# Designing a nanobody against an IS30-family transposase

The starting design is a 118-residue nanobody set against two helices and nearby loops of its target, a sequence from the IS30 family of transposases and inactivated derivatives. All structures and effects described here are computed, with the predicted interface as the basis for comparison, and none is measured.

Target: MNKFFDLDNRKKLQFLLSDGFSLTIIQKKLNITRSILYTELKRGLTAEEYQNRQYVKYSPVKAIVSEIKKYVGEDSWDVVKEACYEKRDL

Starting nanobody: QVQLVETGGGLVQAGGSLRLSCATSGFTFIILLAGWYRQAPGKERELVASIAIGGKTNYADSVKGRFTISRDNAKNTISLEMNSLKPDDTAVYYCNIIFLRYGVRENWGQGTQVTVSS

Predicted starting complex, target first:
């Protein structure tokens, strides 16, 4: 499940949403379920943006940060940022 | 490619102890969350213990007080100390990491058998 949305696939999703493709077409182009797509949209949008179906506002950066925080917790985000700074090639 | 190798499994009598170790190797990466899962015959794989980059741990209720997870960030190893083992702990134990490398990624070890005899 989580292995599909690497950075490249998140950029592709952003591109397809910005070009106005329907969610059904995006599902087929990415070969994913509607459930997987909605889960990713929730990661890359604020709650308000998602509720109002403002999918063109989807952000790969926001999605990555949201996913990281799911695994490490909000309180550990600074630890992740420091680790990323020390490992600049990641 | 990140590789995970589990060691420390085996056969032990009830009440005994084992220490599992998971060595990670490969490209430079940041482990966000590491864990041990287990799967007994006929059962679904279940989380046993996890430890996050900030040090927060979680344990399955069935192992609390008996098992301790730890990580050595310098050596990229994850360990599970298992004490007061019971026959119900018999399973294949899998190391799992969630790591950061051009996105959030996941990898699993091949598993190590733990058998607890009565």

Numbering runs sequentially along each chain rather than following an antibody scheme.

The interface is largely hydrophobic. In the binder's CDR1, Thr28 and Ile30 rest on the target's Lys87 and Leu90, Leu32 meets Ile68, Val72 and Val80, and Leu33 meets Tyr71. Ile53 of CDR2 covers the target's Val72, Val79 and Val80. In CDR3, Ile98, Leu100 and Val104 lie along the target's Glu67, Ile68 and Tyr71.

Each mutant is built on the current lead, the best design so far. Changed residues always belong to the binder, and the partners named for them belong to the target.

## 1. R101E and Y102R

In CDR3, Arg101 grazes Leu90, while Tyr102 brushes Asp6, Leu7 and Asp89. Does this mutant retain, exceed or fall short of the starting design's predicted binding?

Result: It exceeds it and becomes the current lead. Arg102 forms a salt bridge with Asp8 and a backbone-to-backbone hydrogen bond with Leu7, while Glu101 has no stable partner. A positive charge beside an acidic residue plausibly helps, though neither change is tested alone.

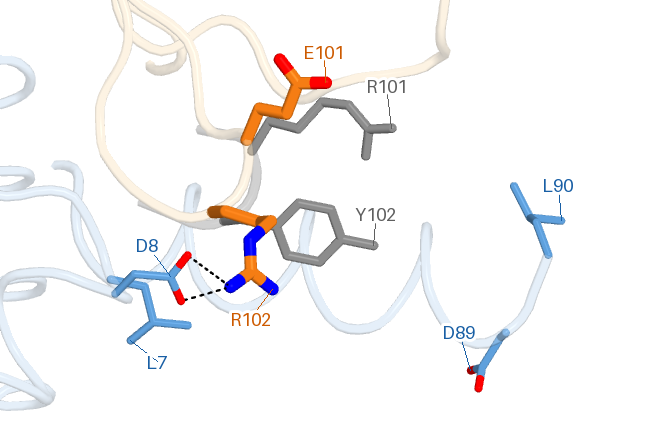
R101E and Y102R near the target's Leu7, Asp8, Asp89 and Leu90, with old side chains gray, new ones orange and target residues blue. Dashes in these pictures mark polar contacts in a single prediction; a bond that most other predictions lack is treated as absent in the text.

## 2. L33V and R105Y

Leu33 now only skims Tyr71, and CDR3's Arg105 skims Met1. Do these changes weaken the modelled interaction?

Result: No, it is essentially unaffected, and the lead stays. Val33 settles against Tyr71 and Tyr105 brushes Asp6, apparently with little consequence.

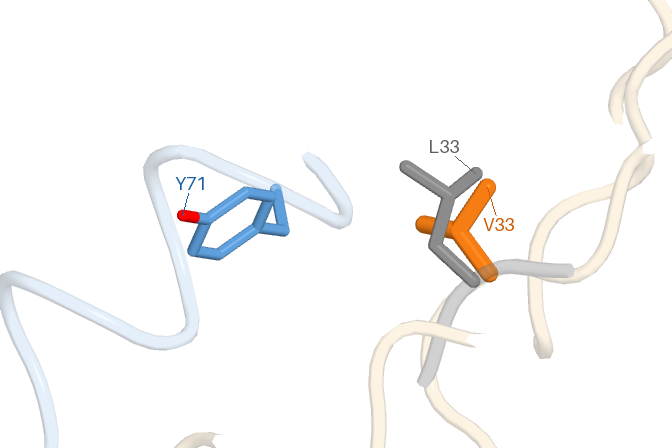
L33V beside the target's Tyr71.

## 3. I30L and R102Y

Ile30 lies against Ala83, Cys84 and Lys87, and Arg102 holds Leu7 and Asp8. Are these changes likely to strengthen predicted binding?

Result: No, they probably weaken it greatly. No reliable pose emerges. Tyrosine cannot form the salt bridge, but the starting design docks with Tyr102, so the reshaped side chain at 30 may also matter.

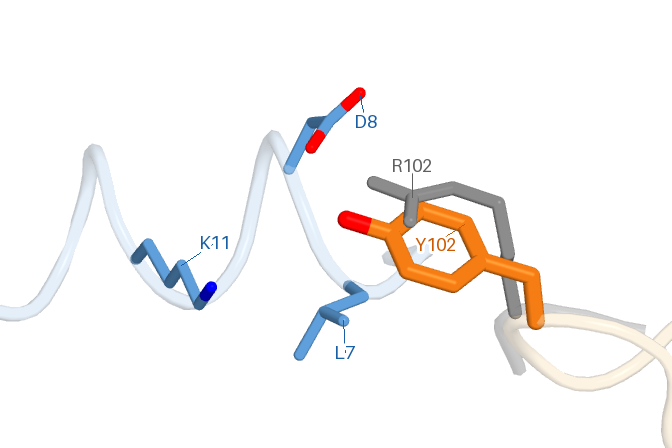
R102Y overlaid on the earlier pose, near the target's Leu7, Asp8 and Lys11.

## 4. I98F and R102K

Ile98 contacts Met1 and Tyr71, and Arg102 pairs with Asp8. Does the mutant retain, exceed or fall short of the lead's computed binding?

Result: It falls far short, and its placement is uncertain. Lysine keeps the charge but lacks arginine's broad hydrogen-bonding group, and phenylalanine may crowd Tyr71. Either could be responsible.

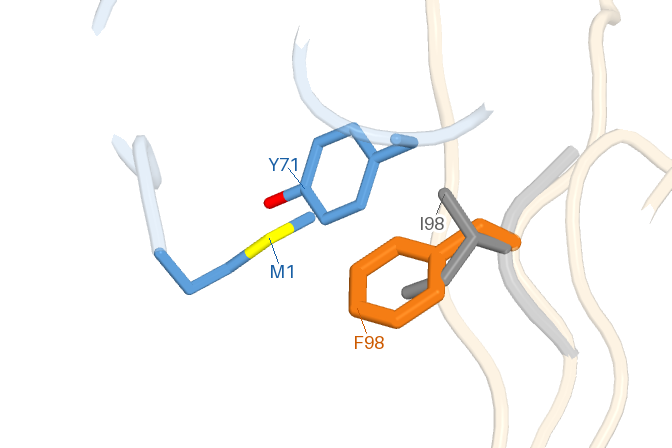
I98F overlaid on the earlier pose, beside the target's Met1 and Tyr71.

## 5. I30Y and I98W

Ile30 sits on Ala83, Cys84 and Lys87, and Ile98 on Met1 and Tyr71. Does making both aromatic weaken the predicted interaction?

Result: Yes, severely. The mutant cannot be placed with confidence, even with Arg102 kept. At least one site probably lacks room for a large ring.

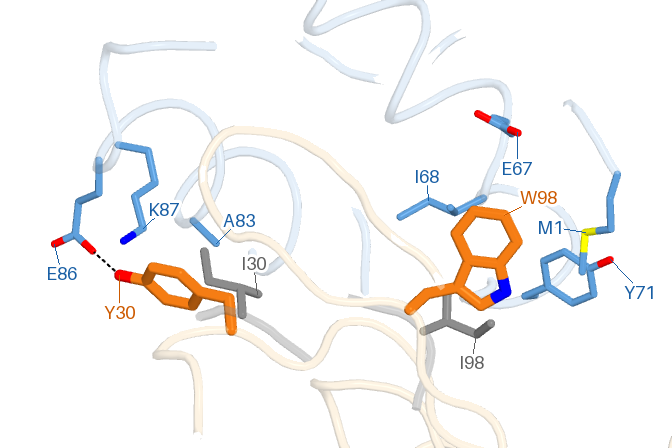
I30Y and I98W among target residues including Met1, Tyr71, Ala83 and Lys87.

## 6. L32F, L33V and A52T

Leu32 covers Ile68, Val72 and Val80, Leu33 grazes Tyr71, and CDR2's Ala52 has no steady partner. Is this combination likely to strengthen modelled binding?

Result: No, it probably weakens it. The nanobody adopts a different pose, with Phe32 on Ile68 and Ala83, Val33 on Val72, and Thr52 just reaching Val79. The shift may explain the loss, but cannot be traced to one change.

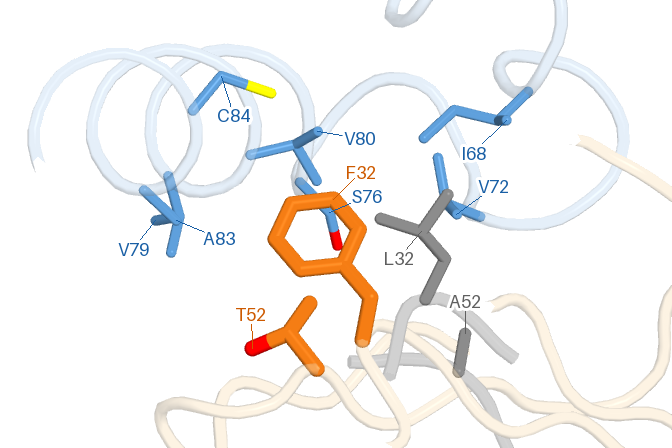
L32F and A52T near the target's Ile68, Val72, Val79 and Ala83.

## 7. I30F and R102H

Ile30 nestles against Ala83, Cys84 and Lys87, while Arg102 engages Leu7 and Asp8. Does the mutant retain, exceed or fall short of the lead's predicted binding?

Result: It falls far short, with no dependable pose. Histidine is shorter and mostly uncharged, so probably a poor partner for Asp8, and phenylalanine may be too bulky at 30.

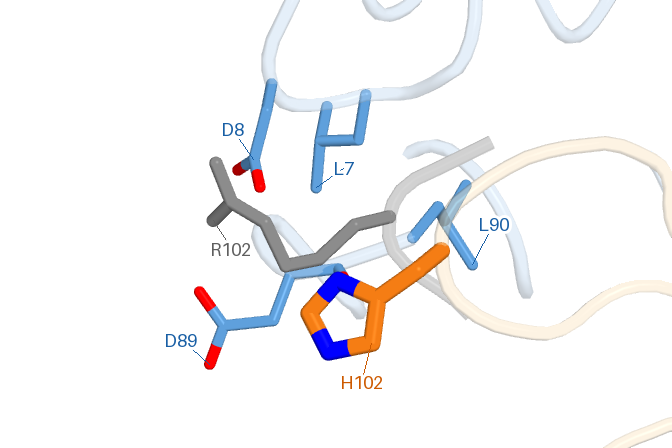
R102H near the target's Leu7, Asp8, Asp89 and Leu90.

## 8. L32S and R102I

Leu32 rests on Ile68, Val72 and Val80, and Arg102 bridges to Asp8. Do these changes weaken the computed interaction?

Result: Yes, drastically. No convincing complex forms. The likely cost is twofold, since serine covers little hydrophobic surface and isoleucine offers no charge.

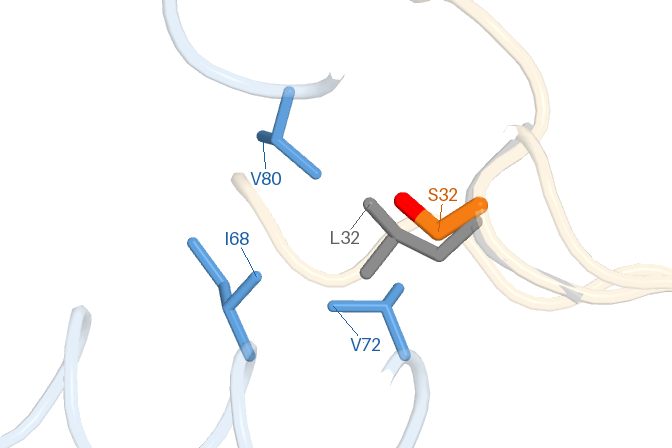
L32S overlaid on the earlier pose, facing the target's Ile68, Val72 and Val80.

## 9. T28S, L32F and A34S

In CDR1, Thr28 makes a backbone hydrogen bond to Lys87, Leu32 contacts Ile68, Val72 and Val80, and Ala34 has no stable partner. Are these changes likely to strengthen predicted binding?

Result: Yes, likely, and this becomes the current lead. Phe32 spans Ile68, Val80 and Cys84, while neither serine makes steady contact. The binder's Lys56 gains a salt bridge with Asp75 and Leu100 reaches Ile64 and Lys87, although Ile30 leaves Cys84 and Ile53 leaves Val72 and Val80. The ring may suit this hydrophobic patch, but mutant 6 shows that it does not guarantee a gain.

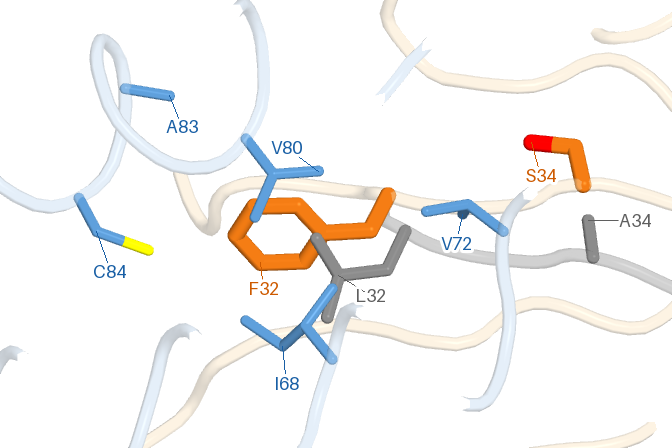
L32F and A34S, with the target's Ile68, Val80 and Cys84 nearby.

## 10. F99Y and R105Y

In CDR3, Phe99 has no lasting contact, and Arg105 now brushes Asp6. Does the mutant retain, exceed or fall short of the lead's modelled binding?

Result: It exceeds it and becomes the current lead. The local contacts are unchanged and do not explain the gain. Elsewhere, the binder's Ser28 now hydrogen-bonds to Lys87 and Asp89, suggesting an indirect effect on how the loops sit.

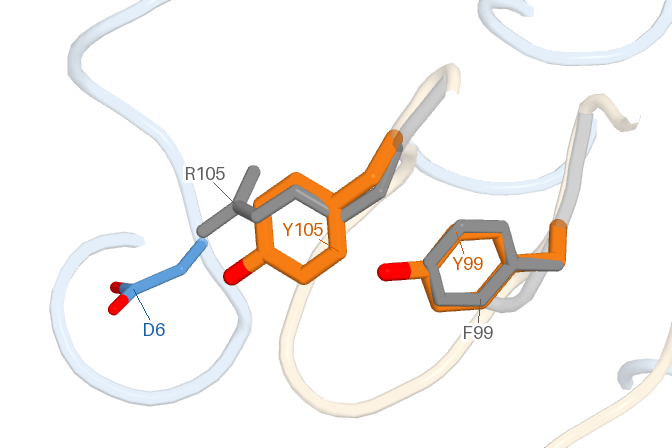
F99Y and R105Y, shown with the target's Asp6.

## 11. F32M and G103I

Phe32 now covers Ile68, Val80, Ala83 and Cys84, and CDR3's Gly103 grazes Asp6. Do these changes weaken the predicted interaction?

Result: Yes, sharply, leaving no trustworthy pose. Flexible methionine may fill the patch less well, or isoleucine may deny the loop beside Arg102 a shape that glycine allows.

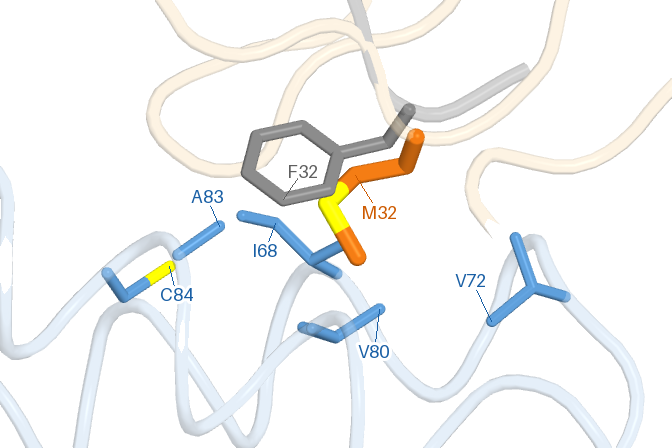
F32M overlaid on the earlier pose, near the target's Ile68, Val80, Ala83 and Cys84.

## 12. S28Q, R102Y and V104H

Ser28 bonds to Lys87 and Asp89, Arg102 holds Leu7 and Asp8, and Val104 lies on Glu67 and Ile68. Is this trio likely to strengthen computed binding?

Result: No, it probably weakens it greatly. The pose is unresolved. Hydrogen bonds, a salt bridge and hydrophobic packing are all put at risk together, so the blame cannot be divided.

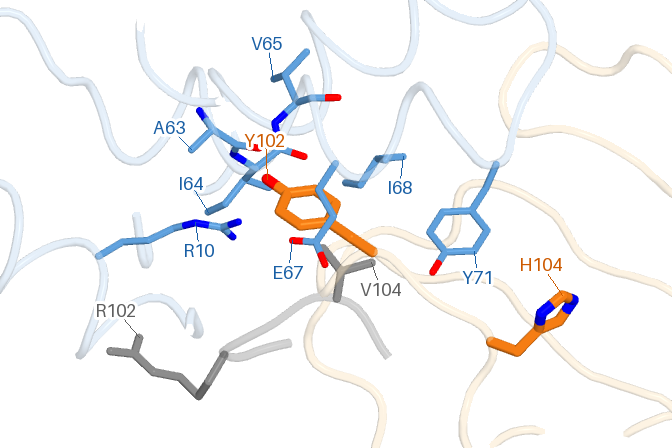
R102Y and V104H overlaid on the earlier pose, with target residues including Ile64, Glu67 and Ile68.

## 13. G54L and V104F

CDR2's Gly54 skims Ser76 and Val79, and Val104 contacts Glu67 and Ile68. Does the mutant retain, exceed or fall short of the lead's predicted binding?

Result: It falls far short and cannot be docked reliably. Both changes add bulk close to the target's helices, where there may be little room.

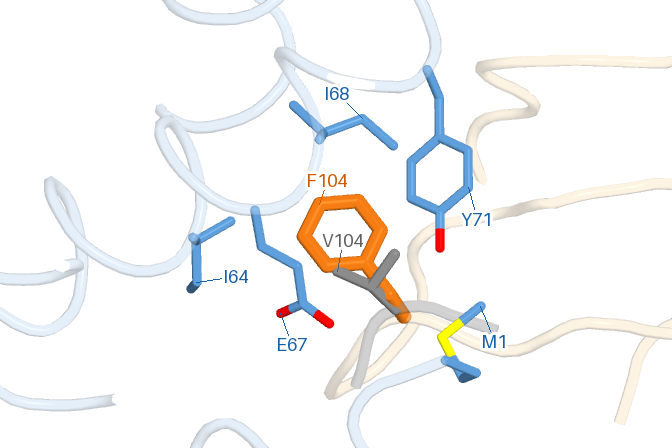
V104F near the target's Ile64, Glu67, Ile68 and Tyr71.

## 14. F32L, A52D and E101S

Phe32 covers Ile68, Val80, Ala83 and Cys84. Ala52 grazes Val72 and Ser76, and Glu101 grazes Lys87. Do these changes weaken the modelled interaction?

Result: Yes, they weaken it. Leu32 returns to Ile68, Val72 and Val80, Asp52 hydrogen-bonds to Ser76 and the Gly73 backbone, and Ser101 brushes Leu90. The binder's Ile30 and Ile53 regain some packing, but Ser28 releases Lys87 and Lys56 loses Asp75. Those losses seem to outweigh the gains.

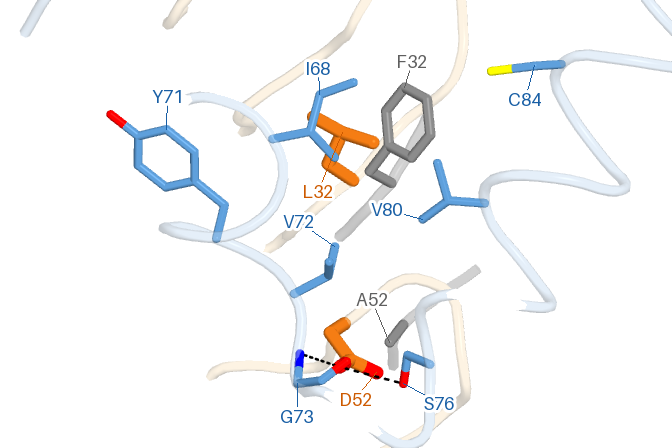
F32L and A52D near the target's Ile68, Val72, Gly73, Ser76 and Val80.

## 15. F32Y and L33A

Phe32 sits on Ile68, Val80, Ala83 and Cys84, while Leu33 lightly touches Tyr71 and Val72. Are these changes likely to strengthen predicted binding?

Result: No, they probably weaken it severely. No credible pose is found. Tyrosine may push a hydroxyl into a nonpolar patch, and alanine may remove support next door.

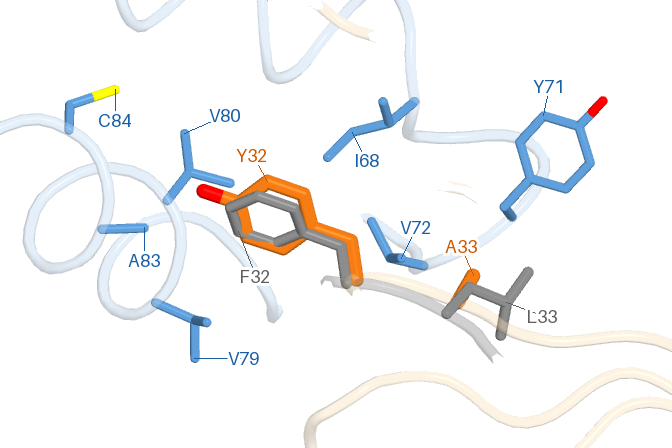
F32Y and L33A near the target's Ile68, Tyr71, Val72 and Val80.

## 16. S28F, I30V and R102K

Ser28 bonds to Lys87 and Asp89, Ile30 rests on Ala83 and Lys87, and Arg102 holds Leu7 and Asp8. Does the mutant retain, exceed or fall short of the lead's computed binding?

Result: It falls far short. Phe28 has no steady partner, and Val30 only skims Ala83 and Lys87. Lys102 keeps the backbone bond to Leu7 but makes no salt bridge. The binder's Phe29 picks up Lys87 as Phe32 loses Ala83. The lost polar contacts and looser packing probably both contribute.

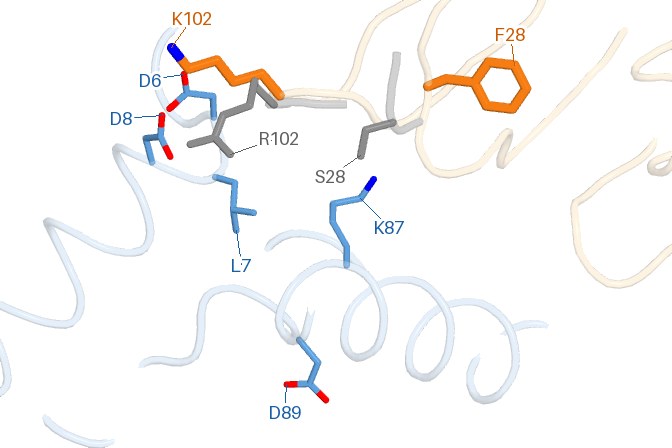
S28F and R102K near the target's Leu7, Asp8, Lys87 and Asp89.

## What the predictions favor

The best design is mutant 10, which carries T28S, L32F, A34S, F99Y, R101E, Y102R and R105Y. Its interface is modelled with confidence, and its predicted binding is far better than the start's.

Final nanobody: QVQLVETGGGLVQAGGSLRLSCATSGFSFIIFLSGWYRQAPGKERELVASIAIGGKTNYADSVKGRFTISRDNAKNTISLEMNSLKPDDTAVYYCNIIYLERGVYENWGQGTQVTVSS

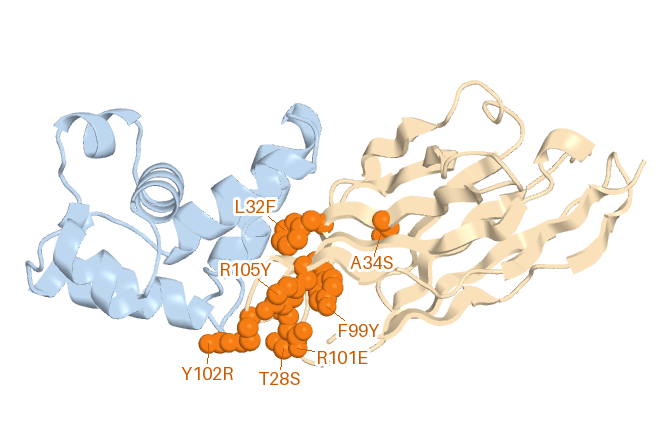
The final complex, with the target pale blue, the binder pale orange and side chains that differ from the start as orange spheres.

The predictions favor a hydrophobic core against the target's helices. The binder's Phe32 covers Ile68, Val80, Ala83 and Cys84, surrounded by mid-sized aliphatic side chains: Ile30 on Ala83 and Lys87, Ile53 on Val79, Ile98 on Tyr71, Leu100 on Ile64, Ile68 and Lys87, and Val104 on Glu67 and Ile68.

Around that core they favor specific polar partners: arginine at 102 for the target's Leu7 and Asp8, lysine at 56 for Asp75, and a small hydrogen-bonding serine at 28 for Lys87 and Asp89.

They disfavor replacing Arg102, even with lysine, putting rings at 30, 98 or 104, placing polar side chains at 32, and enlarging Gly54 or Gly103. Because every mutant combines changes, these warnings describe patterns rather than isolated effects.